Substitutions in a nanobody against a phage tail assembly protein

The nanobody covered a largely helical surface of a phage tail assembly protein from Lachnospiraceae, where alanine, isoleucine and methionine side chains lay among lysines and acidic residues. All structures and outcomes were computed rather than measured, so every effect on binding is a prediction.

Target sequence: MANMNFDFNKIQRSFFKTTLKDGRELVVKMPMKKTFEKITAAQEMDLEEMSVADAMDTLGAICAEVLSNNLNKEKITMKYMTDNYDTEEMGEFIKGFMNFVKGVKADPN

Starting nanobody sequence: EVQLVESGGGLVQPGRSLTLSCAASGFTFSSRYMGWYRQAPGKQRELVAAIFGSFIEYADSVKGRFTISRDNAKNSIYLQMNSLRPEDTALYYCAIVKLVLGGPPSASDVDYWGQGTQVTVSS

The predicted pose of the binder on its target:
């Protein structure tokens, strides 16, 4: 199709939906500016130079804050994250969320 | 063993400047959320400035006058205090803080306190 009609009132929005290991489904909202800045600061850090405990605490705090910012206002604790997820899982989640936030447009299936 | 050693406090006239230093040891310095807190006589400890990697946050009362910085090679954080006022008189503490994302860290979020360095701003 060679023609495109762009209508600001009909923009299809993407949602960041995630399913926790306990089966809860969350629709995660965009982060506040300071939260985004703190996540960006954490991503600049060299996790290999951190102690295991500091890496778990950093990633757990980020995941808990990001996931707790959801449409149903369900609270996800840092303890729940660090008890149930490892650093690889939490790191992959944060990367996926930040790629979405930075405006990676996906096909709206 | 975690150690935080503050220095640089003193007696200064209003409008003058001071630089506080905090030398840190016993932990992975570059990855920690750290801050400066202060306690004026008869008051509770309050956040002055916090730093986490490139993220920096200030109390409203010091914005534009105070600057926090970090030197990972020296395991140190600094507080440059310009345009000092009598109400800045307090005991200033270096601190290691839990990572809190939903707002500025309070004194209850502190894991380790330094011993403090006194700043007195007086005519």
């Amino acid at each position: 199709m060679a023609n495109m009609n762009f209508d600001f009132n009909k923009i299809q929005r993407s949602f960041f939906k995630t399913t926790l290991k306990d089966g809860r489904e969350l629709v995660v909202k965009m982060p506040m500016k300071k939260t985004f800045e703190k996540i960006t600061a954490a991503q600049e850090m060299d996790l290999e130079e951190m102690s295991v405990a500091d890496a778990m605490d950093t990633l757990g705090a980020i995941c808990a804050e990001v996931l707790s910012n959801n449409l149903n206002k369900e609270k996800i604790t840092m303890k729940y994250m660090t008890d149930n997820y490892d650093t690889e899982e939490m790191g992959e989640f944060i990367k996926g969320f930040m790629n979405f936030v930075k405006g990676v447009k996906a096909d709206p299936n | 063993e975690v150690q935080l050693v503050e220095s640089g406090g003193g007696l200064v006239q209003p409008g003058r400047s001071l630089t506080l230093s905090c030398a840190a040891s016993g932990f992975t310095f570059s990855s920690r959320y750290m801050g400066w807190y202060r306690q004026a006589p008869g008051k509770q400890r309050e956040l002055v400035a916090a730093i986490f990697g490139s993220f920096i946050e200030y109390a409203d009362s010091v914005k534009g006058r105070f600057t926090i910085s970090r030197d990972n090679a020296k395991n140190s954080i600094y507080l440059q205090m310009n345009s000092l006022r009598p109400e800045d008189t307090a005991l200033y503490y270096c601190a290691i803080v839990k990572l809190v994302l939903g707002g500025p860290p309070s004194a209850s979020d502190v894991d380790y306190w330094g011993q403090g360095t006194q700043v007195t701003v007086s005519s």

Residues were numbered sequentially along each chain, without an antibody numbering scheme. Every substitution was made in the nanobody, and each candidate was built on and compared with the reference, the best design up to that point.

(1) With p.Val100Tyr in CDR3, computed binding went down sharply. Val100 had formed a backbone hydrogen bond to target Lys38, whereas the candidate could not be placed reliably on the target. Tyrosine offers the same backbone groups, so its much larger side chain may have prevented the loop from presenting them.

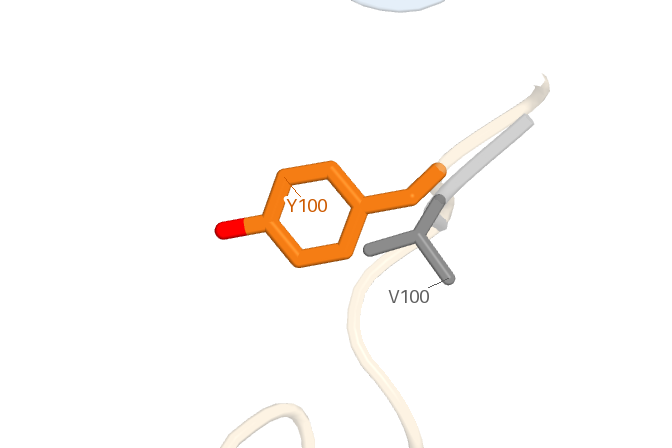
Close-up of p.Val100Tyr, with the old side chain gray and the new one orange; target residues, blue in close-ups, were too distant to be drawn here. Dashes in these pictures mark polar contacts in a single prediction; some don't hold up in repeat predictions, and the text doesn't count them.

(2) The CDR2 substitution p.Phe55Val scored above the starting design and gave a new reference. Phenylalanine had rested against target Lys34, Glu37 and Lys38, and valine kept the latter two. Binder Ile56 gained a backbone hydrogen bond to target Lys34, binder Phe52 reached target Lys38, and binder Leu101 packed against target Thr35, although binder Ser54 lost its hydrogen bond to target Glu44. The smaller side chain probably let its neighbors settle closer to the helix.

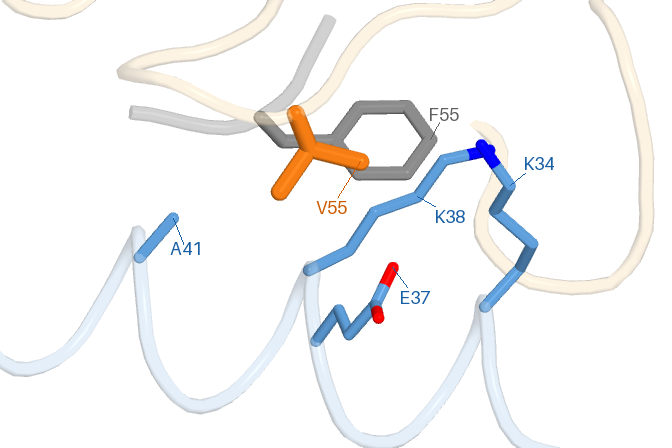
The p.Phe55Val site with target Lys34, Glu37, Lys38 and Ala41.

(3) Together, p.Val55Lys in CDR2 and p.Leu101Phe in CDR3 were predicted to weaken binding. Val55 had contacted target Glu37 and Lys38, while Leu101 had lain among target Thr35, Lys38, Ile39, Ile62 and Glu65. No dependable binding geometry emerged for the candidate. A positive charge near the target's lysines may have been unfavorable, but the effects of the two substitutions were not separated.

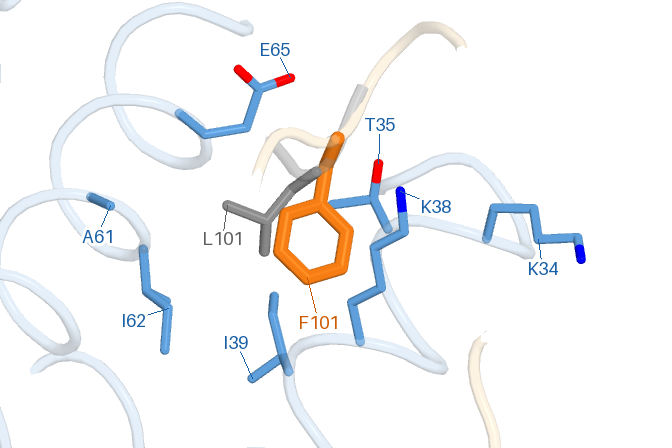
The p.Leu101Phe substitution, laid onto the earlier pose, with target residues including Lys38, Ile39, Ile62 and Glu65.

(4) The candidate carrying p.Leu101Ile was inferior by the score. Isoleucine still touched target Thr35, Lys38, Ile62 and Glu65, but it exchanged target Ile39 for Ala61, and the backbone hydrogen bond to Thr35 disappeared. Because leucine and isoleucine are isomers, the result pointed to shape: branching next to the backbone may have suited this hollow less well.

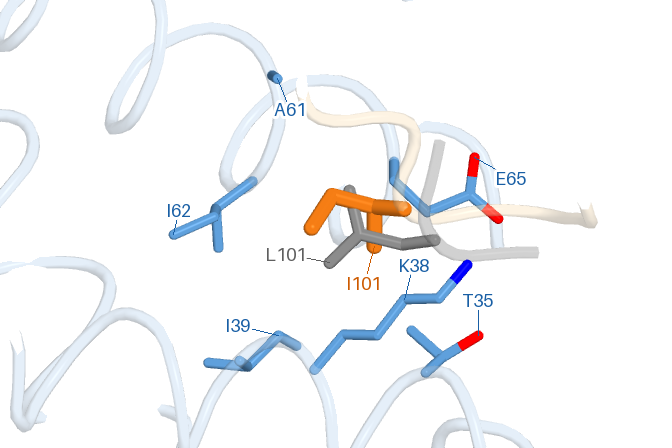
The p.Leu101Ile site among target Thr35, Lys38, Ile39, Ala61, Ile62 and Glu65.

(5) For p.Tyr33Arg in CDR1 with p.Gly102Leu in CDR3, predicted binding was far weaker. Tyr33 had both packed against and hydrogen-bonded to target Lys38, and Gly102 had only grazed target Thr35 and Glu65. The candidate had no convincing placement. Arginine might have repelled the lysine, and leucine might have crowded or stiffened the loop.

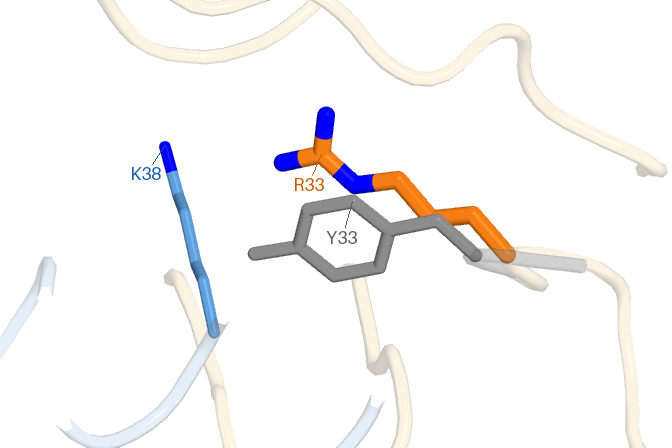
Close-up of p.Tyr33Arg beside target Lys38.

(6) Combining p.Val55Lys and p.Glu57Gln in CDR2 gave a candidate that scored far below the reference. Glu57 had lain against target Lys34 and formed a salt bridge with target Lys38, which Val55 also touched. The new complex could not be modeled with confidence. Both substitutions made the loop more positive, a plausible mismatch with these lysines, and Lys55 had now appeared in two candidates without a settled pose.

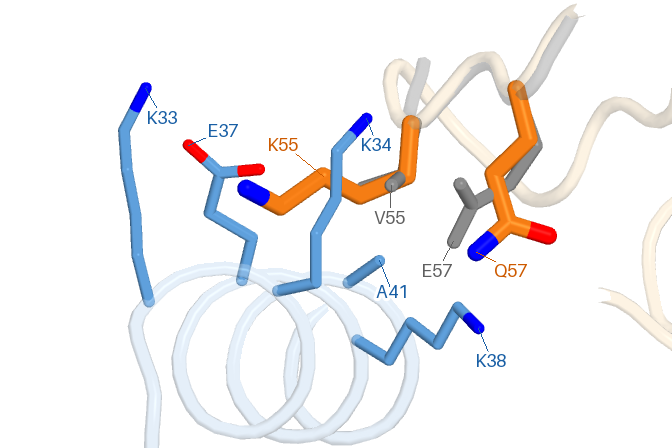
The p.Val55Lys and p.Glu57Gln substitutions, laid onto the earlier pose, with target Lys33, Lys34, Glu37, Lys38 and Ala41.

(7) The CDR3 pair p.Leu101His and p.Gly103Trp was predicted to weaken binding greatly. Leu101 had occupied the hollow lined by target Ile39 and Ile62, and the backbone of Gly103 had hydrogen-bonded to target Lys38. The candidate's position on the target was uncertain. A polar imidazole may have been a poor partner for the isoleucines, or a bulky indole may have distorted the loop.

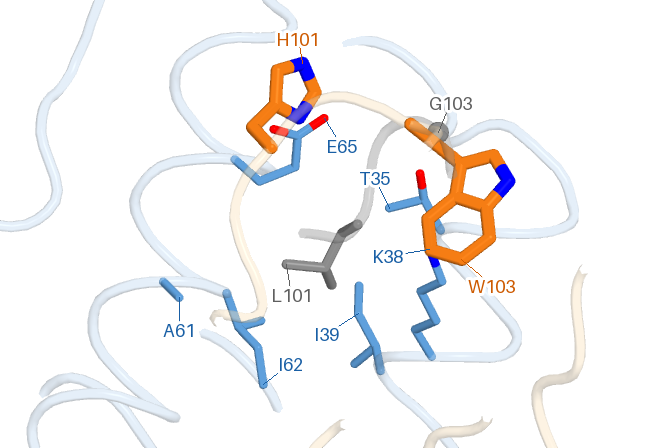
The p.Leu101His and p.Gly103Trp substitutions, laid onto the earlier pose, with target residues including Lys38, Ile39 and Ile62.

(8) When p.Val97Ile and p.Leu101Phe were introduced in CDR3, computed binding went up, and both were carried forward. Neither residue at position 97 made a persistent target contact. Phe101 retained all of leucine's packing partners and added target Ala61, while giving up the backbone hydrogen bond to target Thr35. Binder Arg32 and Leu99 gained contacts with target Met45 and Ile62, respectively, and binder Asp111 came near the similarly charged target Asp54. Binder Ser31 left target Met50, and binder Ile56 and Glu57 lost their contacts with target Lys34. Fuller occupation of the hollow by the ring was a likely contributor, although an indirect effect of Ile97 remained possible.

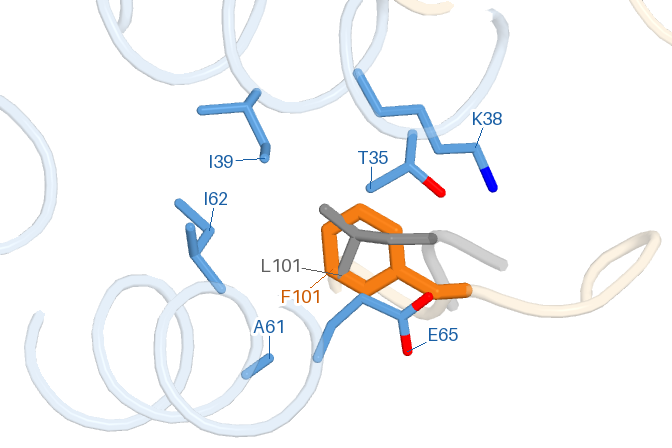
The p.Leu101Phe site among target Thr35, Lys38, Ile39, Ala61, Ile62 and Glu65.

(9) A candidate with p.Arg32Asn in CDR1 and p.Tyr112Gly in CDR3 was far inferior by the score. Arg32 had packed against target Met45, which the shorter asparagine scarcely reached. The faint contact of Tyr112 with target Asp54 vanished. These losses seemed small for so large an effect, and glycine may also have loosened the base of CDR3.

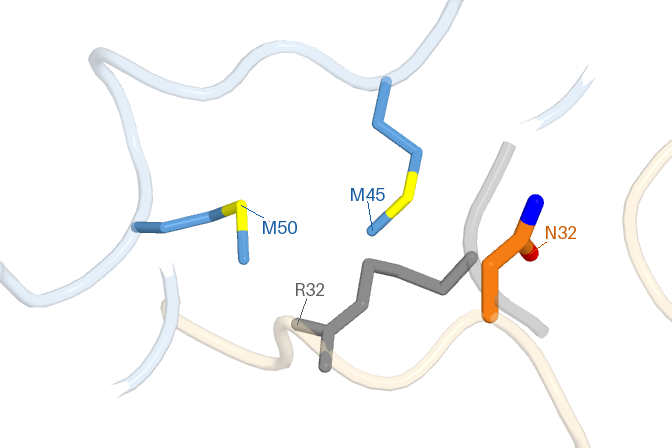
Close-up of p.Arg32Asn with target Met45 and Met50.

(10) With p.Ser30Leu and p.Ser31Phe in CDR1, predicted binding was much weaker. Ser30 had made no lasting contact, and Ser31 had only brushed target Glu44 and Met45. No reliable pose was obtained. The contacts did not explain the result, though two large nonpolar groups may have been ill suited to this edge of the interface.

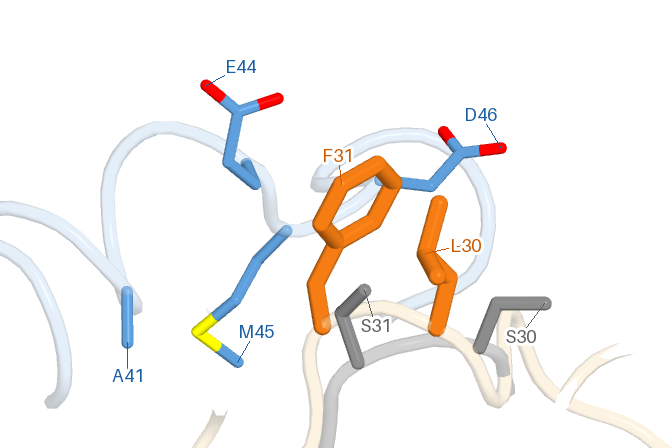
The p.Ser30Leu and p.Ser31Phe substitutions, laid onto the earlier pose, with target Ala41, Glu44, Met45 and Asp46.

(11) The combination of p.Phe52Leu in CDR2 and p.Gly103Pro in CDR3 was predicted to strengthen binding and became the reference. Leu52 remained on target Ala41, Ala42 and Met45 but no longer reached target Lys38. Gly103 had skimmed that lysine, whereas proline had no regular target contact. Binder Leu99 gained packing against target Ala42 and Ala61, while binder Arg32 and Val55 lost theirs against target Met45 and Lys38, respectively. Leucine may have left more room for Leu99, or proline may have steadied CDR3; neither substitution was tested alone.

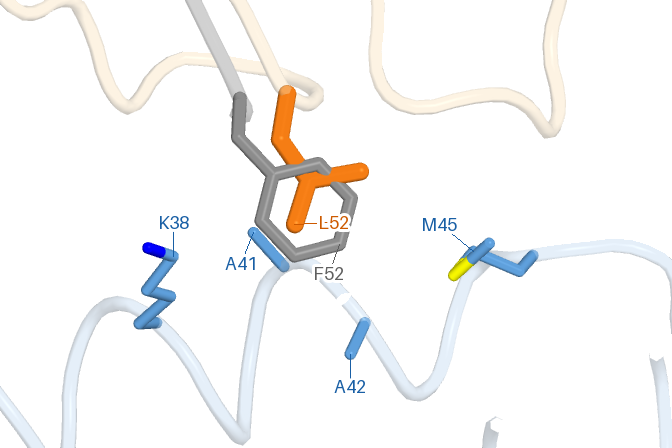
The p.Phe52Leu site with target Lys38, Ala41, Ala42 and Met45.

(12) After p.Lys98Asn and p.Asp111Ala in CDR3, computed binding was essentially unchanged, and the reference was retained. Position 98 had no sustained target contact in either form. Alanine removed the negative charge near target Asp54, and binder Tyr112 gained a hydrogen bond to that aspartate. Either the repulsion had cost little, or the change at position 98 offset its relief.

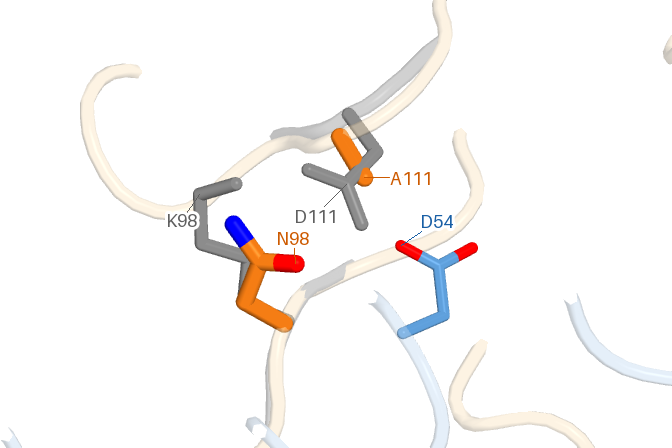
Close-up of p.Lys98Asn and p.Asp111Ala with target Asp54.

(13) The candidate bearing p.Leu52Trp in CDR2 and p.Asp111Gly in CDR3 scored far below the reference. Leu52 had covered target Ala41, Ala42 and Met45, and Asp111 had sat near target Asp54. The altered nanobody found no well-defined position. Tryptophan was perhaps too large for a patch that had accommodated leucine and phenylalanine, although added flexibility from glycine could also have mattered.

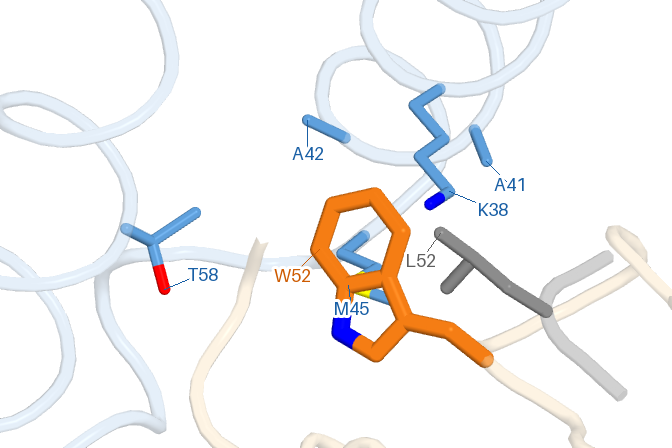
The p.Leu52Trp site with target Lys38, Ala41, Ala42, Met45 and Thr58.

(14) With p.Leu52Met in CDR2 and p.Val100Gln in CDR3, computed binding went down. Methionine kept target Ala41 and Ala42 but traded target Met45 for Lys38, and Gln100 preserved the backbone hydrogen bond to that lysine. Binder Val55 also regained target Lys38, while binder Leu99 lost target Ala42 and Ala61. This partial reversal of the changes in candidate 11 suggested that the seating of Leu99 mattered, without showing which substitution had disturbed it.

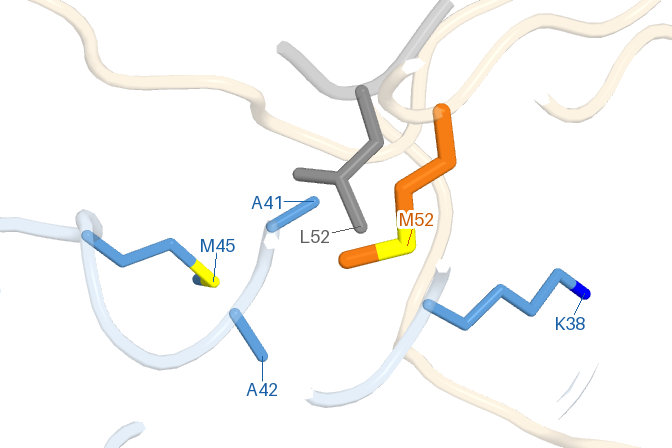
Close-up of p.Leu52Met with target Lys38, Ala41, Ala42 and Met45.

(15) Pairing p.Tyr33Phe in CDR1 with p.Glu57Gln in CDR2 left predicted binding far weaker. Phe33 still lay against target Lys38 but, lacking the hydroxyl, lost the hydrogen bond. Position 57 touched that lysine only marginally before and after, and binder Leu99 lost target Ala61. Removing both a hydrogen-bond partner and a nearby negative charge probably left the lysine's ammonium group poorly compensated; the share of each was unknown.

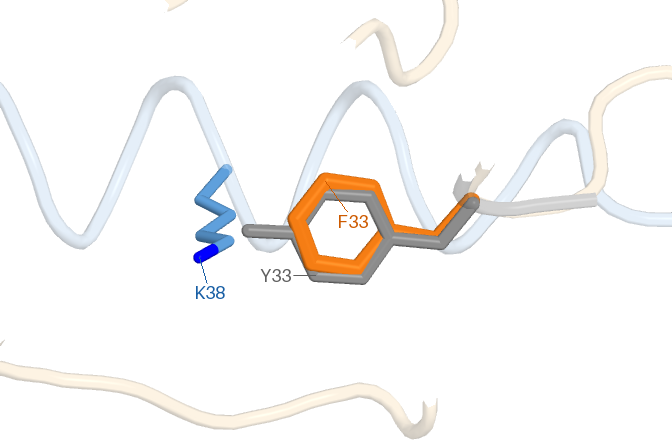
Close-up of p.Tyr33Phe beside target Lys38.

(16) A candidate combining p.Ser31Arg in CDR1 and p.Phe101Ile in CDR3 was far inferior by the score. Where serine had hardly touched target Met45, arginine packed against target Glu44 and Met45 and formed a salt bridge with target Asp46. Ile101 kept target Lys38, Ile39, Ile62 and Glu65 but lost Ala61. Binder Leu99 gained target Thr58, and binder Asp111 was no longer close to target Asp54. The added peripheral contacts apparently could not make up for a poorer fit in the hollow.

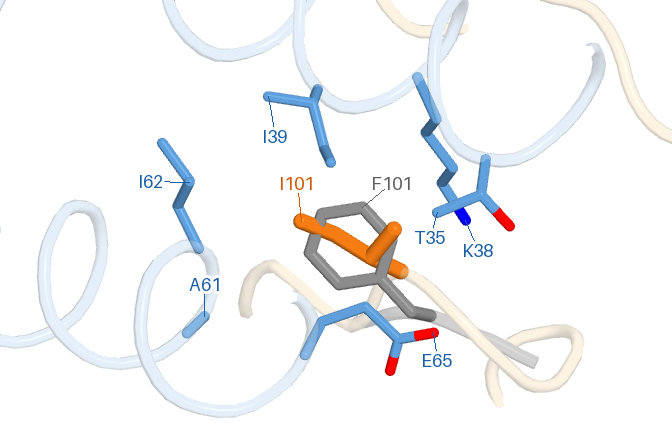
The p.Phe101Ile site among target Thr35, Lys38, Ile39, Ala61, Ile62 and Glu65.

(17) On its own, p.Phe101Ile was predicted to weaken binding greatly. Position 101 again lost target Ala61, and binder Leu99 again gained target Thr58. This substitution was therefore sufficient for a large decline without Arg31. Together with candidate 4, it suggested that a compact, β-branched side chain filled the hollow poorly even when it touched most of the same residues.

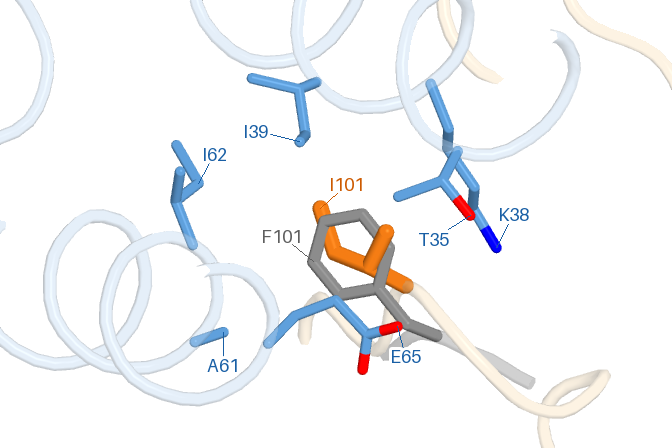
Close-up of p.Phe101Ile with target residues including Ile39, Ala61 and Ile62.

(18) The CDR3 substitution p.Asp111Tyr scored about level with the reference and was not carried forward. Tyrosine packed against target Asp54, replacing the close approach of two negative charges. As in candidate 12, removing the apparent repulsion brought no clear benefit, perhaps because water already screened the charges.

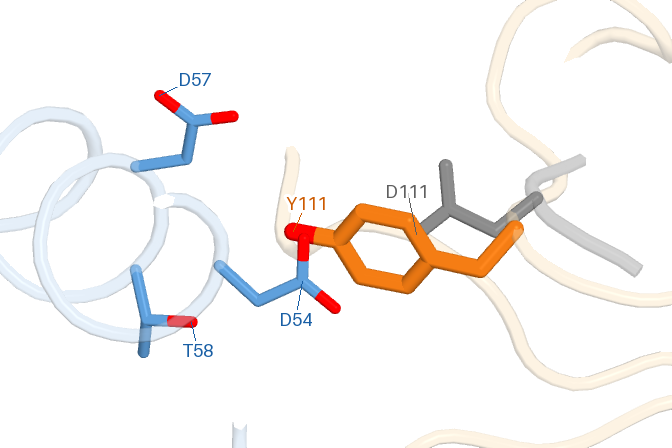
The p.Asp111Tyr site with target Asp54, Asp57 and Thr58.

The best design overall was candidate 11, which carried p.Phe52Leu, p.Phe55Val, p.Val97Ile, p.Leu101Phe and p.Gly103Pro. It scored far above the starting nanobody, and its interface was modeled with confidence.

Final nanobody sequence: EVQLVESGGGLVQPGRSLTLSCAASGFTFSSRYMGWYRQAPGKQRELVAAILGSVIEYADSVKGRFTISRDNAKNSIYLQMNSLRPEDTALYYCAIIKLVFGPPPSASDVDYWGQGTQVTVSS

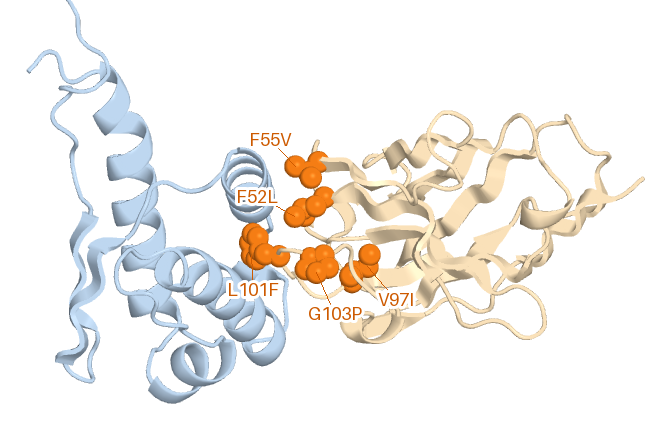
The whole final complex, with the target pale blue, the nanobody pale orange and the side chains that differ from the start as orange spheres.

The predictions favored a nonpolar core built from three binder positions. Phenylalanine at 101 filled the hollow formed by target Lys38, Ile39, Ala61, Ile62 and Glu65, where isoleucine was clearly disfavored. Leu99, which was never varied, spanned target Ala42, Ala61 and Ile62, and a medium-sized leucine at 52 covered target Ala41, Ala42 and Met45. Beside this core, valine was preferred to phenylalanine at binder position 55, against target Glu37.

The main polar anchor was target Lys38, which hydrogen-bonded to binder Tyr33 and to the backbone of binder Val100. The predictions favored keeping that tyrosine and the nearby acidic binder Glu57, and avoiding tyrosine at 100. On the less direct evidence of paired substitutions, they also disfavored positive charge at binder positions 33 and 55, tryptophan at 52 and 103, large nonpolar residues at 30 and 31, and glycine at 111 and 112. Removing the charge at binder position 111 offered no predicted gain, so the priorities were a close fit in the hollow and suitable partners for target Lys38.